# A minibinder helix on a glycosyltransferase-like domain

A tyrosine on a β-strand offers its hydroxyl amid the largely hydrophobic side chains of this site. It belongs to the target, a glycosyltransferase subfamily 4-like N-terminal domain-containing protein from Epsilonproteobacteria, paired here with a 94-residue minibinder. All the complexes are computer models, and the binding outcomes drawn from them are predictions, not measurements.

Target sequence: MKIKIAYINVMDAYSGGEIVLQRLIRGLDKSKFDVYVYTKNTKFVETLKCNECKLIVFDTQYQMKLQRGLKALLKALKLFVISGKKVYNMKKEKINLIHSNSLTSNIYFAFWAKLFGIKFIAHSHEIREGFIFKLLHKYVALCSDKIIVVSNAVKKNWIDHGVNEKLIEVVYNGVDDDFF

Starting binder: GDDDDDARRRPLTPEDRARYEELTGEPPPPVLDDPDTRDLSAEELEELYDIELRYDEGSDEGLSPERLAARKKDRAVDVLNRAHKVAARAAQLA

The binder lays its third helix across the target's strands. Binder H84 hydrogen-bonds to the tyrosine, target Y7, while binder A76, V79, L80 and A83 cover neighbouring hydrophobic surface. Salt bridges join binder D74 to target K119 and binder K85 to target E169.

Each mutant is made from, and compared with, the parent, meaning the best design so far. Mutations are always in the binder.

## Along the third helix

The first mutant carries A76→I, and in silico its affinity falls far below the parent's. The alanine rests against target I3, whereas the isoleucine mutant finds no reliable placement on the target. Although isoleucine matches the greasy character of the surface, it is bulkier and branches at the β-carbon. The helix may lie too close to the target here to take that shape comfortably.

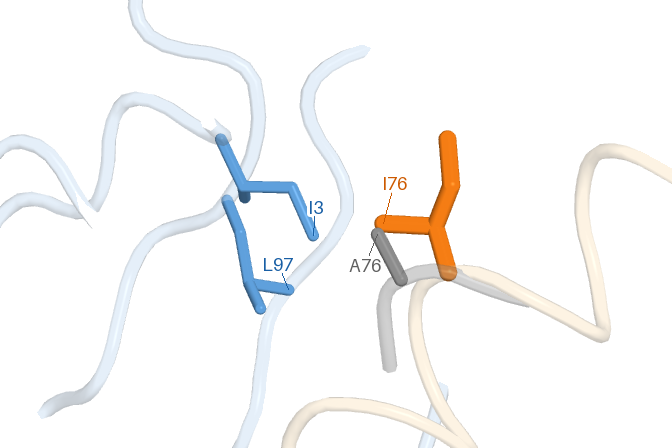
A76→I beside target I3 and L97, with the old side chain in gray, the new one in orange and target residues in blue. Only one of the repeated predictions is pictured each time, with dashes for its possible hydrogen bonds; some don't hold up in repeat predictions, and the text doesn't count them.

The Q92→M mutant is predicted to bind about as well as the parent. Near the binder's C-terminus, the glutamine only grazes target Y172, G174 and D177. Methionine settles against target G174, and elsewhere binder K73 gains a hydrogen bond to the backbone of target G117. These peripheral additions seem to count for little, and Q92 stays.

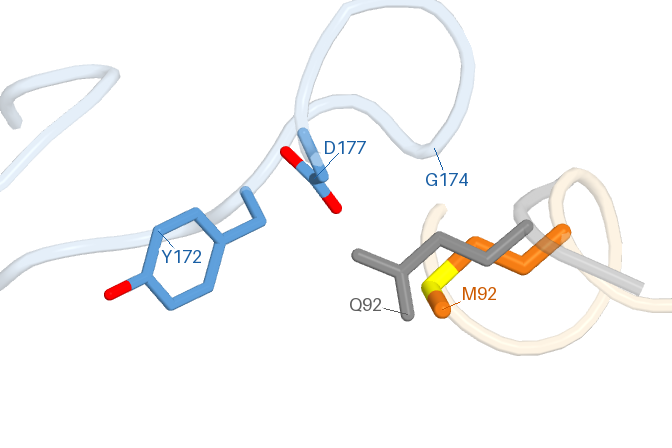
Q92→M near target Y172, G174 and D177.

For H84→I, computed affinity drops steeply. Besides its hydrogen bond to target Y7, the histidine lays its ring against target Y7, L24 and H99. With isoleucine, no trustworthy complex emerges. The mutation removes both a flat ring and its polar atoms, which suggests that hydrophobicity alone does not satisfy this pocket.

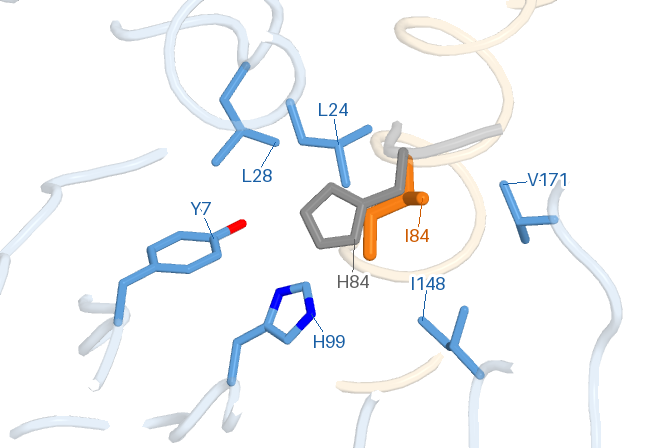
H84→I among target Y7, L24, H99 and their neighbours.

Together, L80→I and H84→L may make the binder far less potent, according to the model. In the parent, L80 sits in a hydrophobic patch formed by target I5, L28, F33, L97 and I121, one helical turn from binder H84. The double mutant cannot be placed with confidence. Leucine at 84 is unable to hydrogen-bond to target Y7, a plausible cause, but this mutant alone cannot separate the two mutations.

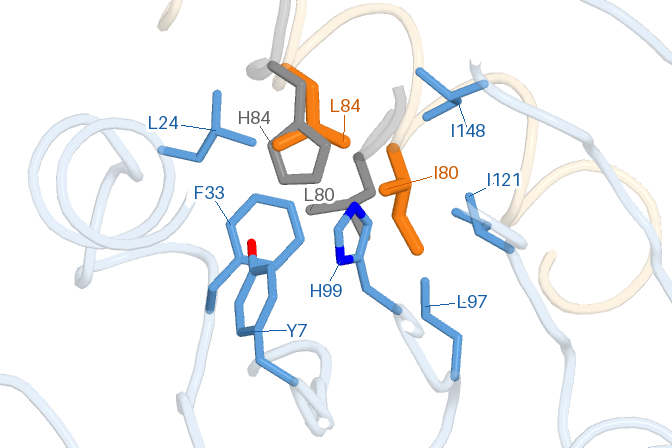
L80→I and H84→L, laid onto the parent's pose, with target Y7, L24, F33, L97 and H99.

Pairing L45→A with A76→I flags a large predicted loss of affinity. Binder L45, in the second helix, has no lasting contact with the target, while A76 touches target I3. Once more the bound arrangement is uncertain. Since A76→I causes a comparable loss by itself, little can be learned about position 45.

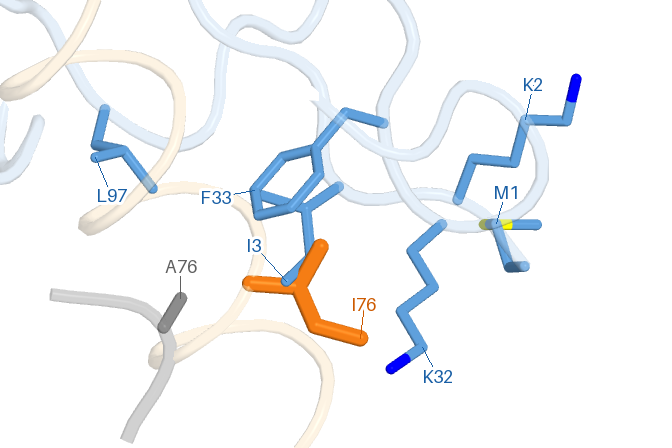
A76→I in the double mutant, laid onto the parent's pose, near target I3, F33 and L97.

## The hydrophobic patch and its rim

With L80→R, affinity in silico declines sharply. Leucine's fit against target I5, L28, F33, L97 and I121 gives way to a complex with no well-defined geometry. Burying arginine would strip water from a charged group, and these apolar side chains offer nothing in return, which probably accounts for the loss.

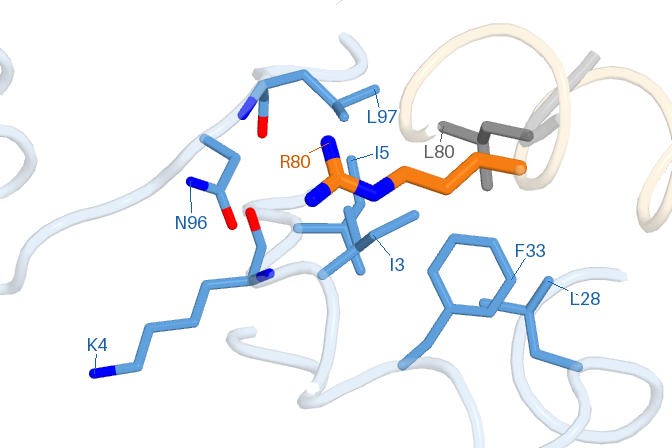
L80→R, laid onto the parent's pose, near target I3, I5, L28, F33 and L97.

The A83→Y mutant is expected to bind worse than the parent. Alanine touches target F33. Tyrosine instead lies along target G27, L28 and D29 and hydrogen-bonds to their backbone, while binder H84 loses its packing against target Y7. The larger residue may win its new contacts at the expense of the helix's seating in the adjacent pocket.

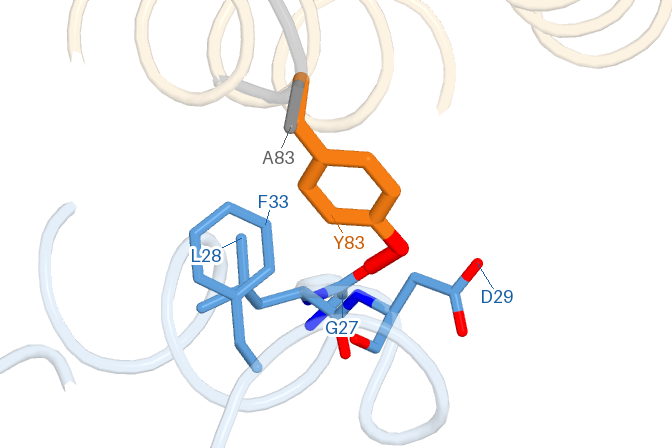
A83→Y beside target G27, L28, D29 and F33.

For N81→I, predicted affinity rises. Asparagine hydrogen-bonds to target E169, and isoleucine trades that bond for packing against target K146, I148 and E169. Lysine and glutamate have hydrocarbon stems beneath their charged tips, so together with target I148 they can present a fairly apolar surface. Covering it is probably worth more than a hydrogen bond for which water competes. This mutant becomes the parent.

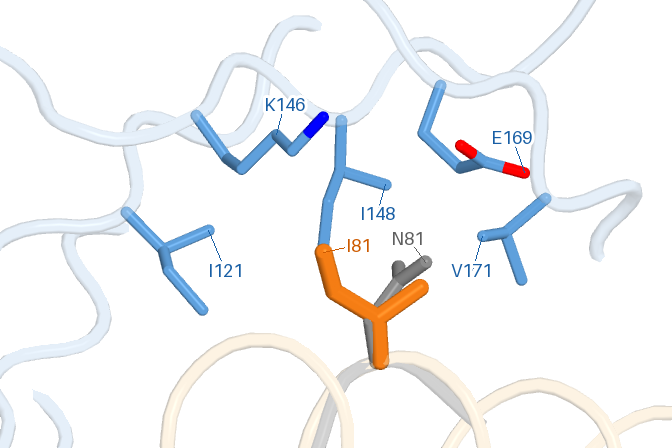
N81→I with target K146, I148, E169 and nearby residues.

Combining V77→W with L80→P may leave the binder much less potent, the model indicates. The parent's V77 nestles among target K119, I121 and K146, next to the patch covered by binder L80. The mutant has no convincing bound position. Proline lacks the amide hydrogen a helix needs and has little of leucine's reach, while tryptophan may overfill the valine's space. Either could be responsible.

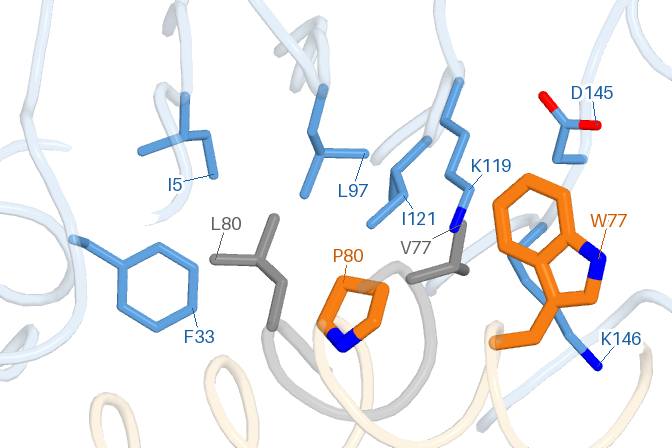
V77→W and L80→P against target I5, F33, L97, K119, I121 and K146.

The mutant with I81→Q and A91→D is flagged for a severe loss of computed affinity. Glutamine keeps contact with target I148 but gives up isoleucine's packing on target K146 and E169. Near the helix end, aspartate retains alanine's contact with target R23 and adds a salt bridge to it. The result fits a preference for an apolar residue at 81, although the aspartate may also carry a cost, being a poor helix former. The new ion pair does not rescue the combination.

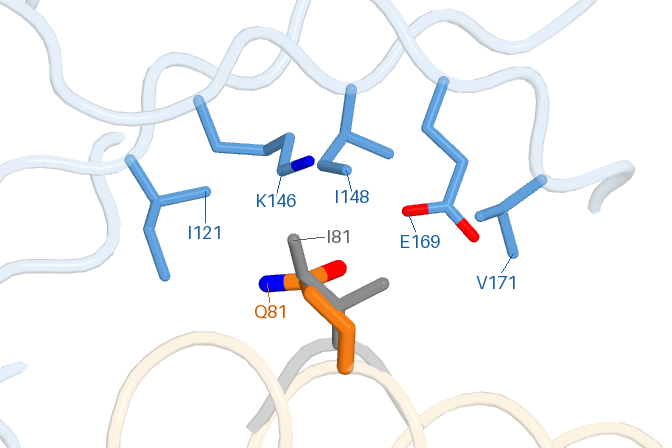
I81→Q beside target K146, I148 and E169.

After D74→A, affinity in silico declines relative to the parent. The aspartate forms a salt bridge with target K119, whereas alanine makes no persistent contact. Because alanine generally suits a helix, the missing charge pair is the likeliest explanation, and D74 is retained.

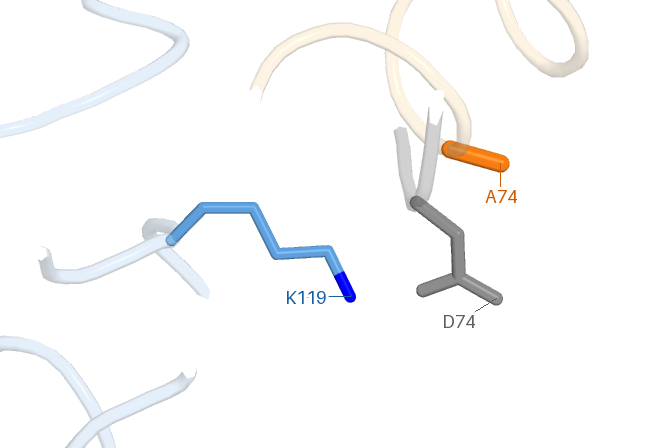
D74→A opposite target K119.

The L80→I mutant probably binds about as well as the parent, by prediction. Isoleucine keeps leucine's contacts with target I5, L28, L97 and I121 but misses target F33. Binder V77 gains contact with target L97, and binder A76 loses target I3. A salt bridge from binder D50 to target K32 disappears, as does a like-charge approach between binder E46 and target D29.

These shifts appear to cancel, and the parent keeps L80. The tolerance for isoleucine also points to H84→L as the main liability in the earlier pairing, though that mutant had a different parent.

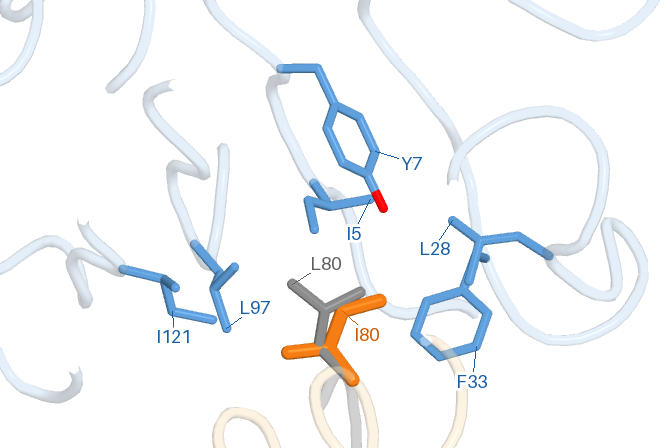
L80→I among target I5, L28, F33, L97 and I121.

## The lysine edge and the tyrosine pocket

For K73→A, modelled affinity stays level. In the current parent, the lysine lies against target K119 and hydrogen-bonds to the backbone of target G117. Alanine preserves the packing without the bond, which suggests that this bond at the edge of the site contributes little. The parent is unchanged.

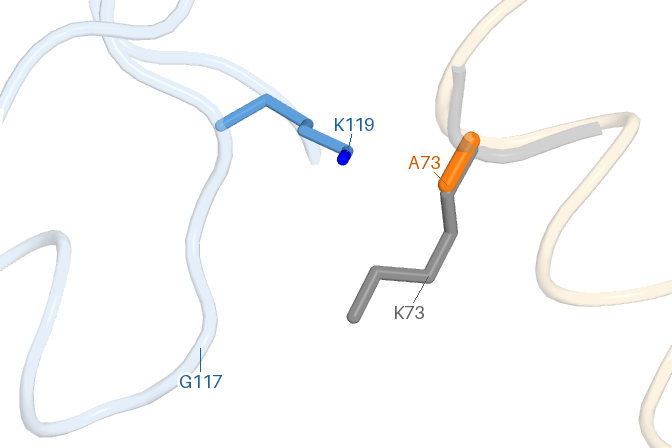
K73→A next to target G117 and K119.

K73→A together with H84→Y may make the binder more potent, according to the prediction. Alanine at 73 again keeps only the contact with target K119. Tyrosine at 84 preserves histidine's hydrogen bond to target Y7 and its packing on target Y7, L24 and H99. It also hydrogen-bonds to target H99 and reaches target I148 and V171. Elsewhere, binder A76 picks up target L97, and binder A83 parts from target F33.

Because K73→A alone is neutral in the same parent, the gain most likely comes from H84→Y. The longer aromatic side chain appears to fill more of the pocket while still serving its polar groups. Both mutations pass into the new parent.

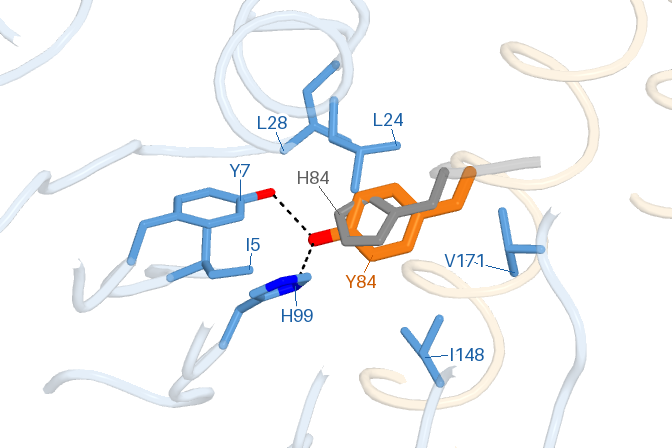
H84→Y among target Y7, L24, H99, I148 and V171.

A76→V with Y84→F flags a large drop in predicted affinity. Valine touches target I3 and L97, as alanine does. Phenylalanine, lacking the hydroxyl, loses the hydrogen bonds to target Y7 and H99 and retains packing only on target L24 and I148. Binder I81 gains target I121, while binder A73 loses target K119. The hydroxyl may be what holds the ring in place, but a branched residue at 76 could share the blame.

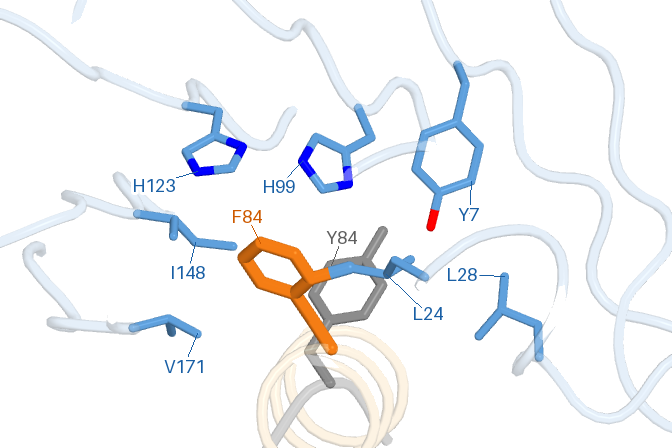
Y84→F with target Y7, L24, H99, I148 and V171.

With A76→I and Y84→D, affinity in silico falls far below the parent's. Aspartate touches only target L24, with none of tyrosine's hydrogen bonds, and binder A73 again leaves target K119. A short, charged side chain seems ill suited to this largely apolar pocket. Isoleucine at 76 does contact target I3 and L97 here, so it is not strictly excluded, but its poor showing alone means the loss cannot be assigned wholly to aspartate.

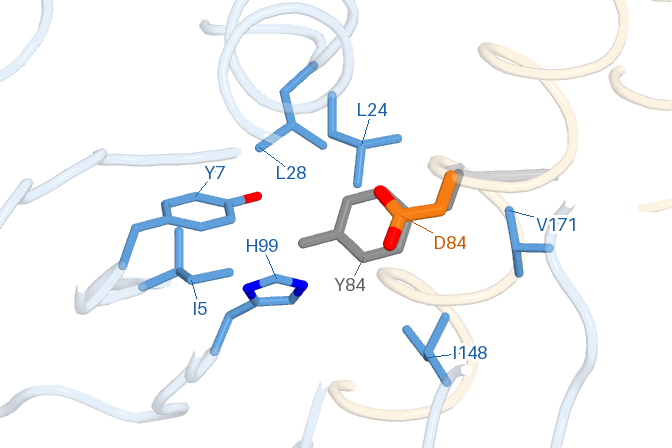
Y84→D with target Y7, L24, H99 and surrounding residues.

## The interface as a whole

The best design overall carries K73→A, N81→I and H84→Y. It is predicted to bind far better than the starting design, and its interface is modelled with moderate confidence.

Final binder: GDDDDDARRRPLTPEDRARYEELTGEPPPPVLDDPDTRDLSAEELEELYDIELRYDEGSDEGLSPERLAARKADRAVDVLIRAYKVAARAAQLA

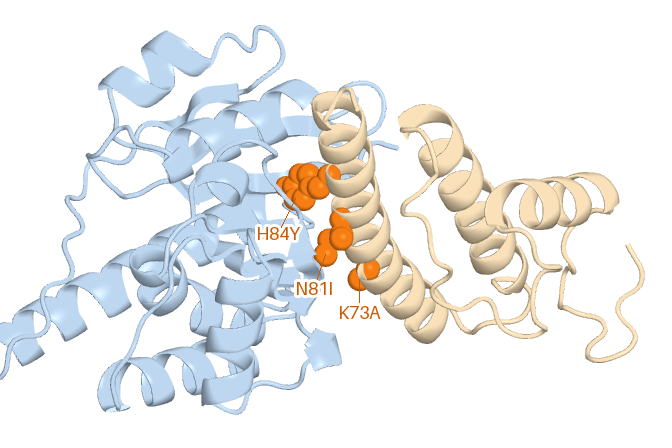
The final complex, with the target in pale blue, the binder in pale orange and the side chains changed by K73→A, N81→I and H84→Y as orange spheres.

The predictions favor a helix with a hydrophobic face and one well-placed polar aromatic. At binder position 84, tyrosine does best among the residues tried, filling the pocket while hydrogen-bonding to target Y7 and H99. Position 80 calls for an aliphatic side chain, leucine or isoleucine, over the patch around target I5 and L97. Position 81 favors isoleucine against target I148 and its neighbours. Binder V77 and V79 extend the apolar face, though neither is varied alone.

Around this core, the models prefer alanine at binder positions 76 and 83, and aspartate at 74 to pair with target K119. Binder K85 keeps its salt bridge to target E169, but its importance is untested. Positions 73 and 92 are indifferent to the substitutions tried.

The predictions argue against added bulk at 76 or 83, a charge at 80, and residues at 84 that lack either a ring or a hydrogen-bonding group. Proline within the helix is probably best avoided too. New hydrogen bonds and salt bridges at the rim are no assurance of better predicted binding when packing at the centre is lost.